Mutations in a nanobody modelled against a PhoU domain-containing protein

The target was a PhoU domain-containing protein from Sphingomonadales.

Target sequence: MDILEKQTAELCRAIADEIRQVSLLVEELAKVLVDDEEVALKHIHRLQAFDLVIQRAGESARVLDHLAAGVHTHQAIDAVCLEALQDRLRAATQLN

Starting nanobody, numbered sequentially rather than by an antibody scheme: QVQLVETGGGLVQPGGSLRLSCAASGFTFSLSIMGWARQVPGKGLEWVSRISLDGGTDYQDSVKGRFTISRDNAKSTVYLQMNSLKPEDTAVYYCAKFAQDAPDGVFLWGQGTQVTVSS

Predicted structure:
């Protein structure tokens, strides 16, 4: 692996780590809100958005991890479980 | 550490019943879409049932009316009550955390519990 490829892989992994840290902070806040019975009863559908955010962040970080490990772009995207995210990534890379 | 642990599988005669339990740890259970998937011998993995964080439920057509999913957020546990069991229900059943936008998108699953329906 040349220097540029190594630097790119390290950057992907570093960005994945930042995304995971953001996701942990969101999950901590979400847990406080969902454990409040009054908030949960009134806003349960809005609280669902926290899990979607956490899922999107985790999937995005895993794509970066795969790229850092040398996995081809199409294979990294094929491993994505969220259909909407997968579709957006395929569109961005012109994969169909 | 993230963990899903299934219990309650076993051997049962056609027409019988079983209740599966899944204890979850290491993630925010109450925010999650939880449920069950199964591995039928010689076939791929298929989803069985899901329960959303508001208690809304969804079932594969082949189990509607026979299976009932429920959750207990205080115990971080999801349950599957399986009634009127048929031989085609024979499978390894996995507790699962599901993707928000796809019923066959599974983020986490456990080790599975064997359900065998045989005369």
């Amino acid at each position: 692996m040349d220097i540029l490829e190594k630097q790119t892989a390290e950057l992907c992994r570093a960005i994945a780590d930042e995304i995971r840290q953001v996701s942990l902070l969101v999950e901590e806040l979400a847990k406080v809100l969902v454990d409040d019975e009054e908030v949960a009863l009134k806003h349960i559908h809005r609280l669902q958005a926290f899990d979607l955010v956490i899922q999107r962040a985790g999937e995005s970080a895993r794509v970066l991890d795969h790229l850092a490990a040398g996995v081809h772009t199409h294979q990294a995207i094929d491993a994505v479980c969220l259909e909407a995210l997968q579709d957006r990534l395929r569109a961005a890379t012109q994969l169909n | 550490q993230v963990q899903l642990v299934e219990t309650g599988g076993g051997l049962v005669q056609p027409g019988g019943s079983l209740r599966l339990s899944c204890a979850a740890s290491g993630f925010t259970f109450s925010l999650s879409i939880m449920g069950w998937a199964r591995q039928v011998p010689g076939k791929g993995l298929e989803w069985v049932s899901r329960i959303s964080l508001d208690g809304g439920t969804d079932y594969q057509d082949s189990v509607k009316g026979r299976f009932t999913i429920s959750r207990d957020n205080a115990k971080s546990t999801v349950y599957l009550q399986m009634n009127s069991l048929k031989p085609e229900d024979t499978a390894v059943y996995y507790c699962a955390k599901f993707a928000q936008d796809a019923p066959d998108g599974v983020f986490l699953w456990g080790q599975g519990t064997q359900v065998t329906v045989s005369s």

Every binding outcome below came from assessing a computed interface, so neither structures nor outcomes were measured.

The first mutant changed the nanobody's aspartate 54 to isoleucine in CDR2 and glutamine 100 to histidine in CDR3. The starting design had no reliable placement on the target, so neither residue had assignable contacts. The mutant was predicted to bind worse. It could not be placed either, and the starting design remained the incumbent, the best so far.

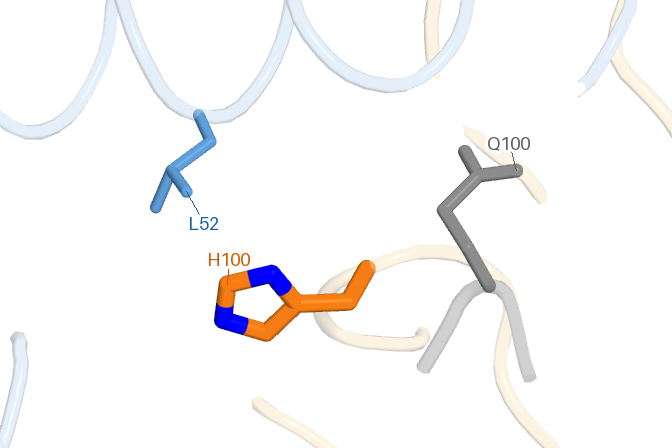
Glutamine 100 to histidine is shown near target Leu52, with the old binder laid onto the new pose, the old side chain gray, the new one orange and target residues blue. These views use one predicted model apiece and draw its polar contacts as dashes; only those that persist from model to model count as bonds in the text.

Two CDR3 mutations, aspartate 101 to proline and glycine 105 to phenylalanine, came next. Together they were expected to reduce affinity. Both restrict the shapes a loop can take, but without a dependable pose the cause stayed unknown.

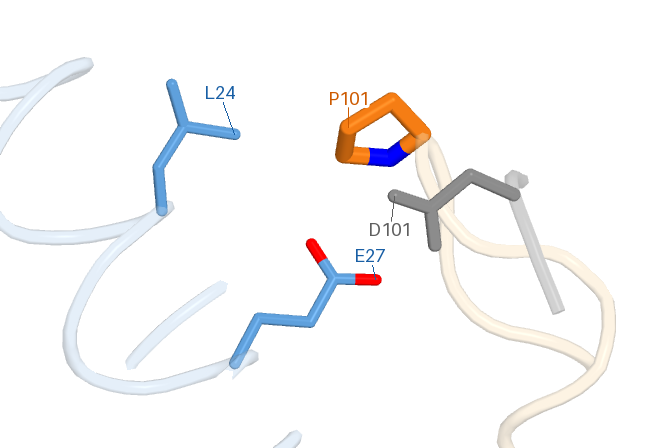
Aspartate 101 to proline is shown with target Leu24 and Glu27, the old binder laid onto the new pose.

Changing phenylalanine 27 to tyrosine in CDR1 and alanine 102 to valine in CDR3 gave a poorer predicted binder. Its placement was also uncertain, leaving no contacts to interpret.

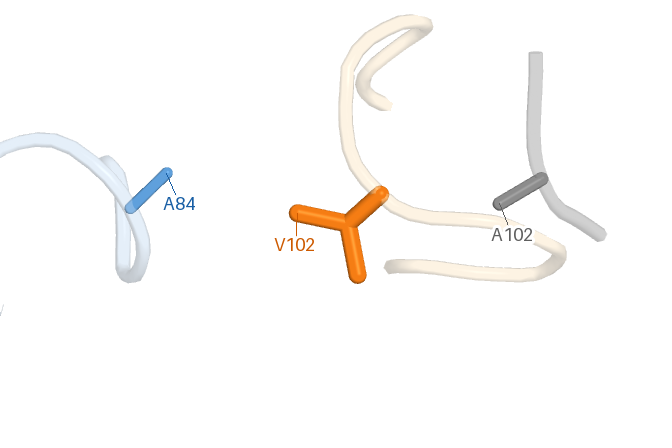
Alanine 102 to valine appears with target Ala84, the old binder overlaid on the new pose.

Isoleucine 33 to proline in CDR1 was paired with phenylalanine 107 to glutamate in CDR3. This mutant was less likely to bind, by the model, and again offered no trustworthy structure to explain why.

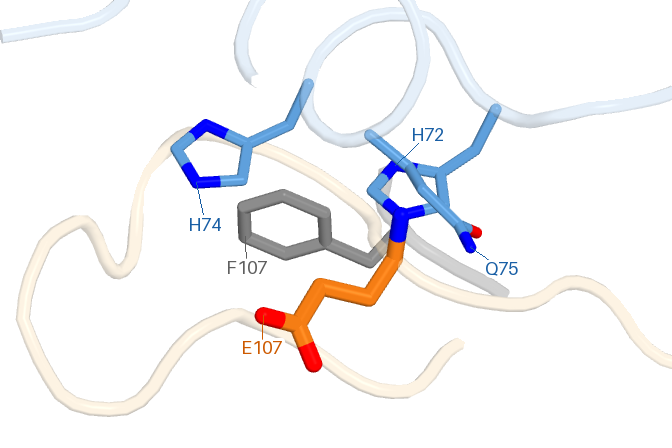
Phenylalanine 107 to glutamate appears with target His72, His74 and Gln75, the old binder overlaid on the new pose.

Still on the starting design, the next mutant changed threonine 28 to isoleucine in CDR1 and leucine 53 to valine in CDR2. It was predicted to bind far better and became the incumbent. The nanobody now had a defined pose on a mostly helical site, with Ile28 against target Glu27, Ala30 and Lys31, and Val53 against target Ile44 and Gln48. Isoleucine probably suited its patch because glutamate and lysine have nonpolar stems beneath their charged tips, though the two mutations' contributions could not be separated.

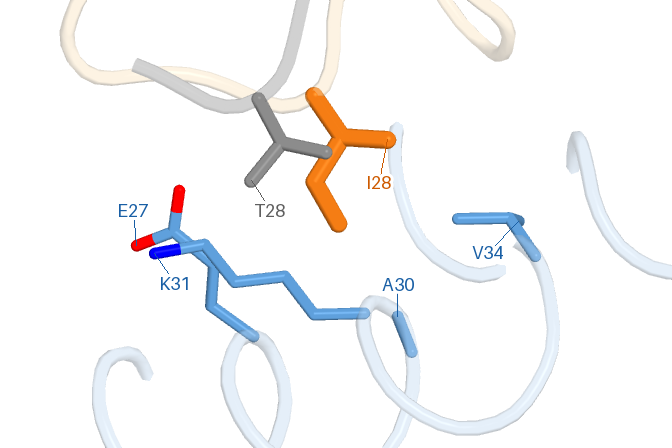
Threonine 28 to isoleucine is shown with target Glu27, Ala30, Lys31 and Val34.

Isoleucine 28 to tryptophan then altered that contact, alongside aspartate 101 to lysine. Asp101 had touched target Leu82 and hydrogen-bonded to the backbone of Glu83 and Ala84. The result was a far poorer predicted binder with no settled pose. Tryptophan may have been too bulky, and a lysine side chain cannot accept hydrogen bonds from backbone amides as aspartate can.

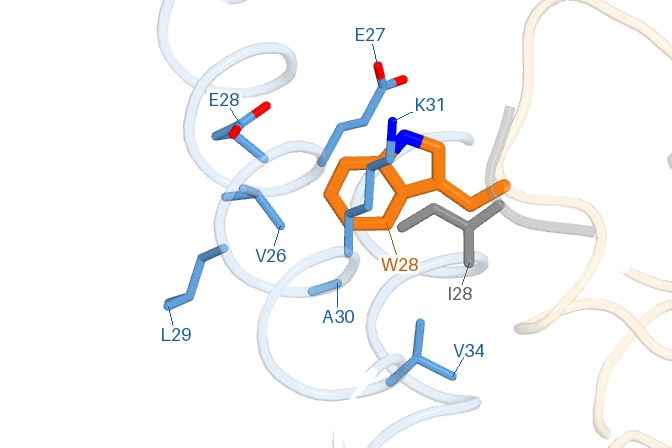
Isoleucine 28 to tryptophan is shown among target residues including Glu27, Ala30 and Lys31.

Phenylalanine 27 to valine and serine 32 to proline replaced CDR1 residues that only grazed target Glu27 and Asp51, respectively. The pair was expected to reduce affinity greatly, and the placement became unreliable. Such light contacts hardly explained this, so the original residues may have supported the loop's shape.

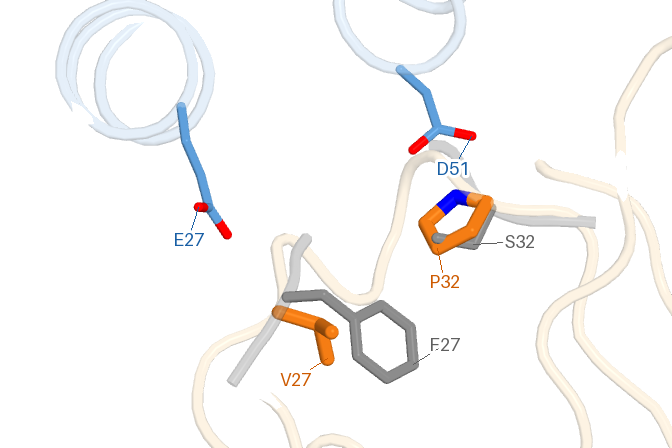
Serine 32 to proline and phenylalanine 27 to valine appear with target Glu27 and Asp51.

The next mutant combined glutamine 100 to histidine with phenylalanine 107 to leucine. Gln100 had lain against target Gln48, Asp51, Leu52 and Gln55, hydrogen-bonding to the first two, while Phe107 met target Gln55, Glu59, Cys81 and Leu82. This was a better predicted binder, and both mutations were carried forward. His100 kept the Leu52 contact and a hydrogen bond from its own backbone to Gln55, but lost the side-chain bonds. Leu107 kept all its partners except Leu82, and binder Asp101 gained packing against target Glu83. CDR3 may have settled more comfortably, although the contacts did not clearly explain the gain.

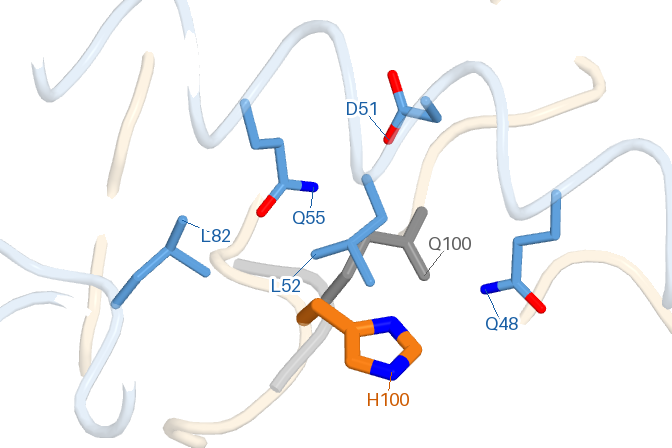
Glutamine 100 to histidine is shown with target Gln48, Asp51, Leu52, Gln55 and Leu82.

Histidine 100 to glutamate changed the residue beside target Leu52, and glycine 105 to alanine changed one that brushed target Cys81. By the model, this mutant was much less likely to bind. No clear pose remained, perhaps because glutamate was repelled by target Asp51 or because the loop needed glycine's flexibility.

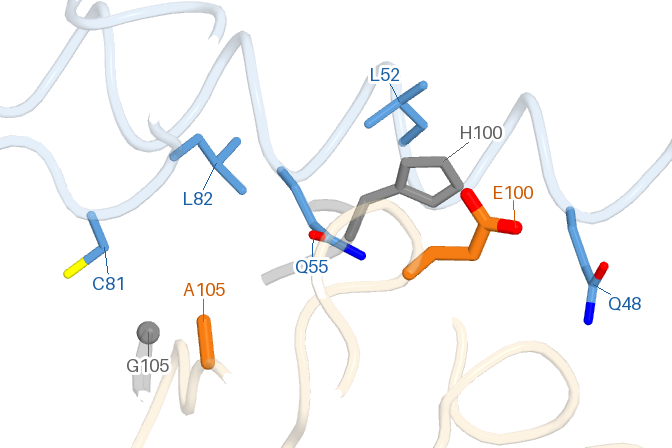
Histidine 100 to glutamate and glycine 105 to alanine appear with target Gln48, Leu52, Gln55, Cys81 and Leu82.

Alanine 102 to asparagine and valine 106 to aspartate made CDR3 more polar. Ala102 had rested on target Glu83, and Val106 had just reached target Cys81. The mutant was predicted to bind far worse and could not be placed reliably. Added negative charge near target Glu59 was one possible cause.

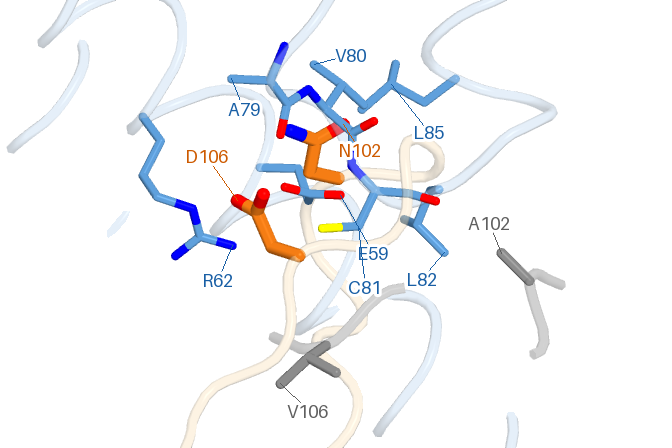
Alanine 102 to asparagine and valine 106 to aspartate are laid onto the earlier pose, near target Glu59, Cys81 and Leu82.

Serine 32 to asparagine, at the fringe of target Asp51, came with leucine 107 to arginine, where leucine had met target Gln55, Glu59 and Cys81. These were expected to reduce affinity sharply, and the pose became uncertain. Arginine might seem a natural partner for Glu59, but a nearby opposite charge need not repay the loss of nonpolar packing.

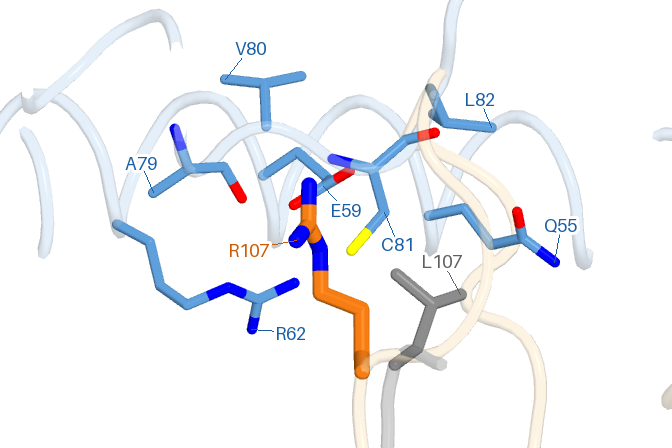
Leucine 107 to arginine is laid onto the earlier pose, near target Gln55, Glu59, Arg62 and Cys81.

Aspartate 54 to valine, histidine 100 to glutamate and leucine 107 to glutamate were made together. Asp54 had leaned on target His45, while the other two covered the patch around target Leu52, Gln55 and Glu59. A far poorer predicted binder resulted, without a dependable pose. Two new carboxylates near target Asp51 and Glu59 plausibly caused repulsion.

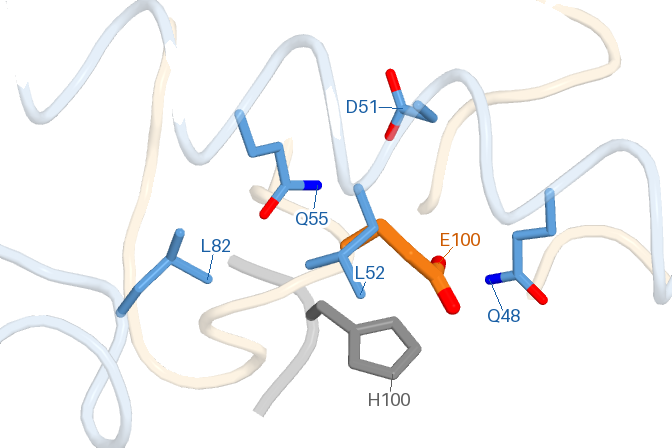
Histidine 100 to glutamate is laid onto the earlier pose, near target Gln48, Asp51, Leu52 and Gln55.

In CDR1, phenylalanine 27 to tyrosine was joined by leucine 31 to methionine. Phe27 had skimmed target Glu27, and Leu31 had nestled against target Val34 and Leu47. The mutant was predicted to bind worse. Tyr27 added no contact, while Met31 kept Val34 but traded Leu47 for target Ala30 and Phe50. Branched leucine may have fitted this hydrophobic patch better, although Tyr27 could also have been responsible.

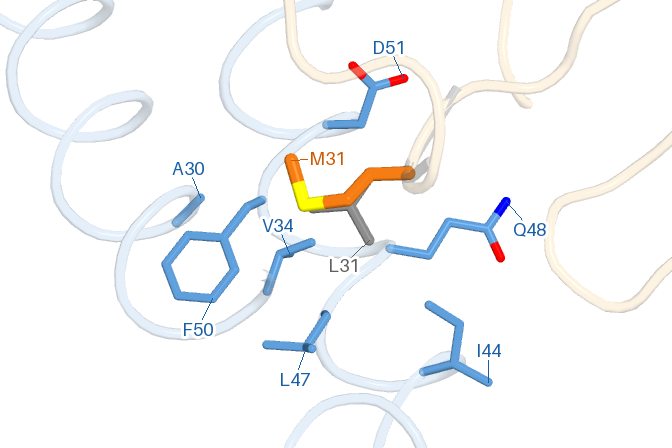
Leucine 31 to methionine is shown with target residues including Ala30, Val34, Leu47 and Phe50.

Serine 32 to histidine accompanied phenylalanine 98 to threonine in CDR3. Ser32 had lightly touched target Asp51, and the backbone of Phe98 had hydrogen-bonded to target Gln55. Binding was far less likely, by the model, and no firm pose emerged. Position 32 may have had little room, or the ring of Phe98 may have braced CDR3.

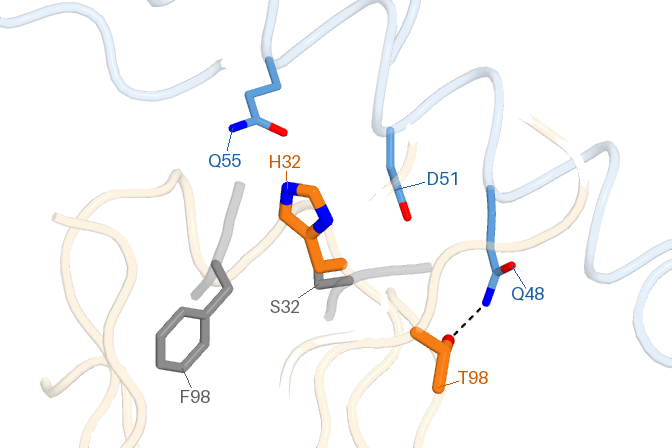
Serine 32 to histidine and phenylalanine 98 to threonine appear with target Gln48, Asp51 and Gln55.

Another mutant changed serine 30 to leucine in CDR1, serine 52 to aspartate in CDR2 and histidine 100 to glutamine. Ser30 had scarcely reached target Val34 and Ile44, Ser52 had no consistent partner, and His100 lay on target Leu52. The combination was expected to enhance affinity and became the incumbent. Leu30 now packed against Val34 and Ile44, Asp52 hydrogen-bonded to target Gln48, and Gln100 touched Gln48 and Leu52 while keeping the backbone bond to target Gln55. Filling a hydrophobic gap and adding a polar partner probably helped, but no mutation was tested alone.

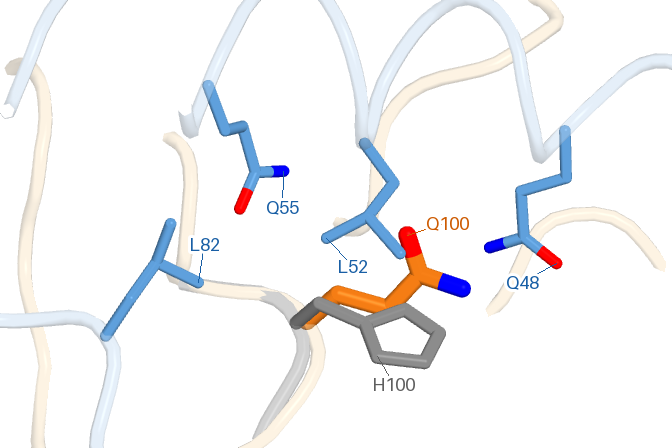
Histidine 100 to glutamine is shown with target Gln48, Leu52, Gln55 and Leu82.

Leucine 30 to methionine, phenylalanine 98 to threonine and alanine 99 to methionine followed. Leu30 had bridged target Val34 and Ile44, Phe98 now only grazed target Gln55, and Ala99 sat against target Cys81 and Leu82. This mutant was predicted to bind far worse. Met30 lost Ile44, and Thr98 made no lasting contact. Met99 reached target Asp51, Leu52, Gln55 and Leu82, but binder Gln100 lost its Leu52 and Gln55 interactions, and binder Asp101 lost Leu82. The larger side chain seemed to gain contacts by displacing its neighbours.

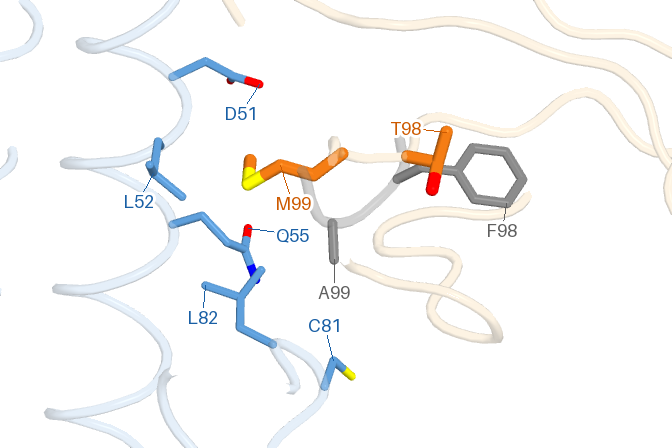
Alanine 99 to methionine and phenylalanine 98 to threonine appear with target Asp51, Leu52, Gln55, Cys81 and Leu82.

Phenylalanine 27 to asparagine was combined with lysine 97 to arginine and glutamine 100 to asparagine. Phe27 had brushed target Glu27, Lys97 in CDR3 had formed a salt bridge with target Asp51, and Gln100 had contacted target Gln48, Leu52 and Gln55. The mutant was a much poorer predicted binder. The salt bridge survived and Asn100 added a hydrogen bond to Gln55, but it no longer reached Gln48, and binder Leu30 lost target Ile44. Asn27 made only glancing contacts, and removing the ring there may have shifted CDR1.

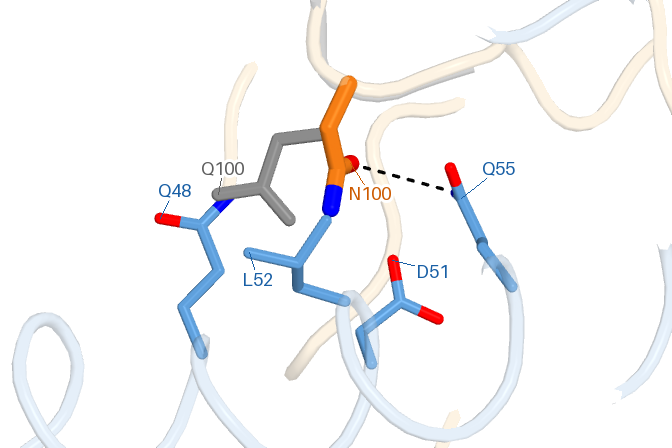
Glutamine 100 to asparagine is shown with target Gln48, Asp51, Leu52 and Gln55.

Aspartate 52 to asparagine and alanine 102 to lysine changed one residue bonded to target Gln48 and another that now just touched target Cys81. They were expected to reduce affinity. Both contacts persisted, and binder Gln100 gained a hydrogen bond to the Gln48 backbone, so the contacts did not explain the loss.

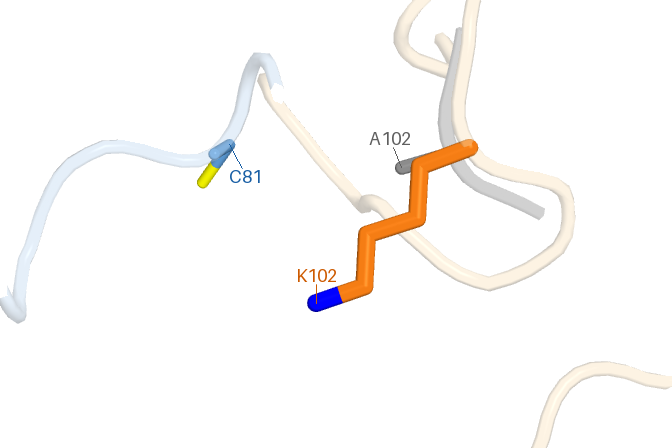
Alanine 102 to lysine is shown with target Cys81.

The best design overall was the incumbent carrying Ile28, Leu30, Asp52, Val53 and Leu107, with position 100 back at glutamine. It had a confidently modelled interface and was predicted to bind far better than the start.

Its sequence: QVQLVETGGGLVQPGGSLRLSCAASGFIFLLSIMGWARQVPGKGLEWVSRIDVDGGTDYQDSVKGRFTISRDNAKSTVYLQMNSLKPEDTAVYYCAKFAQDAPDGVLLWGQGTQVTVSS

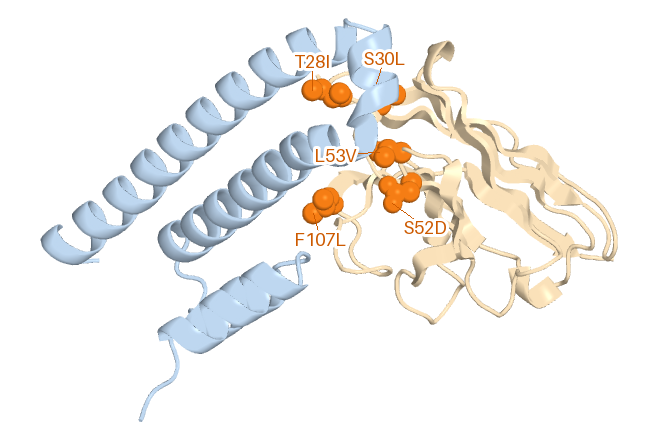
The whole final complex is shown with the target pale blue, the binder pale orange and side chains that differ from the start as orange spheres.

Against this target, the predictions favored branched aliphatic side chains along the helices: binder Ile28 on target Glu27, Ala30 and Lys31, Leu30 and Leu31 on the patch of Val34, Ile44 and Leu47, and Val53 on Ile44 and Gln48. Polar partners accompanied this packing, with binder Asp52 bonded to target Gln48, Asp54 to His45 and Lys97 to Asp51. In CDR3 they favored a small Ala99 against the target loop at Cys81 and Leu82, glutamine or histidine at 100 over target Leu52, Asp101 at the backbone of target Glu83 and Ala84, and a nonpolar Leu107 beside target Gln55, Glu59 and Cys81.

The predictions disfavored mutants with acidic residues at binder positions 100 or 106, either charge at 107, lysine at 101, bulky residues at 28 or 99, or replacements for Phe27, Ser32 and Phe98, which may have shaped the loops. Because every mutant carried several mutations, these preferences were inferences from combinations rather than rules for single residues.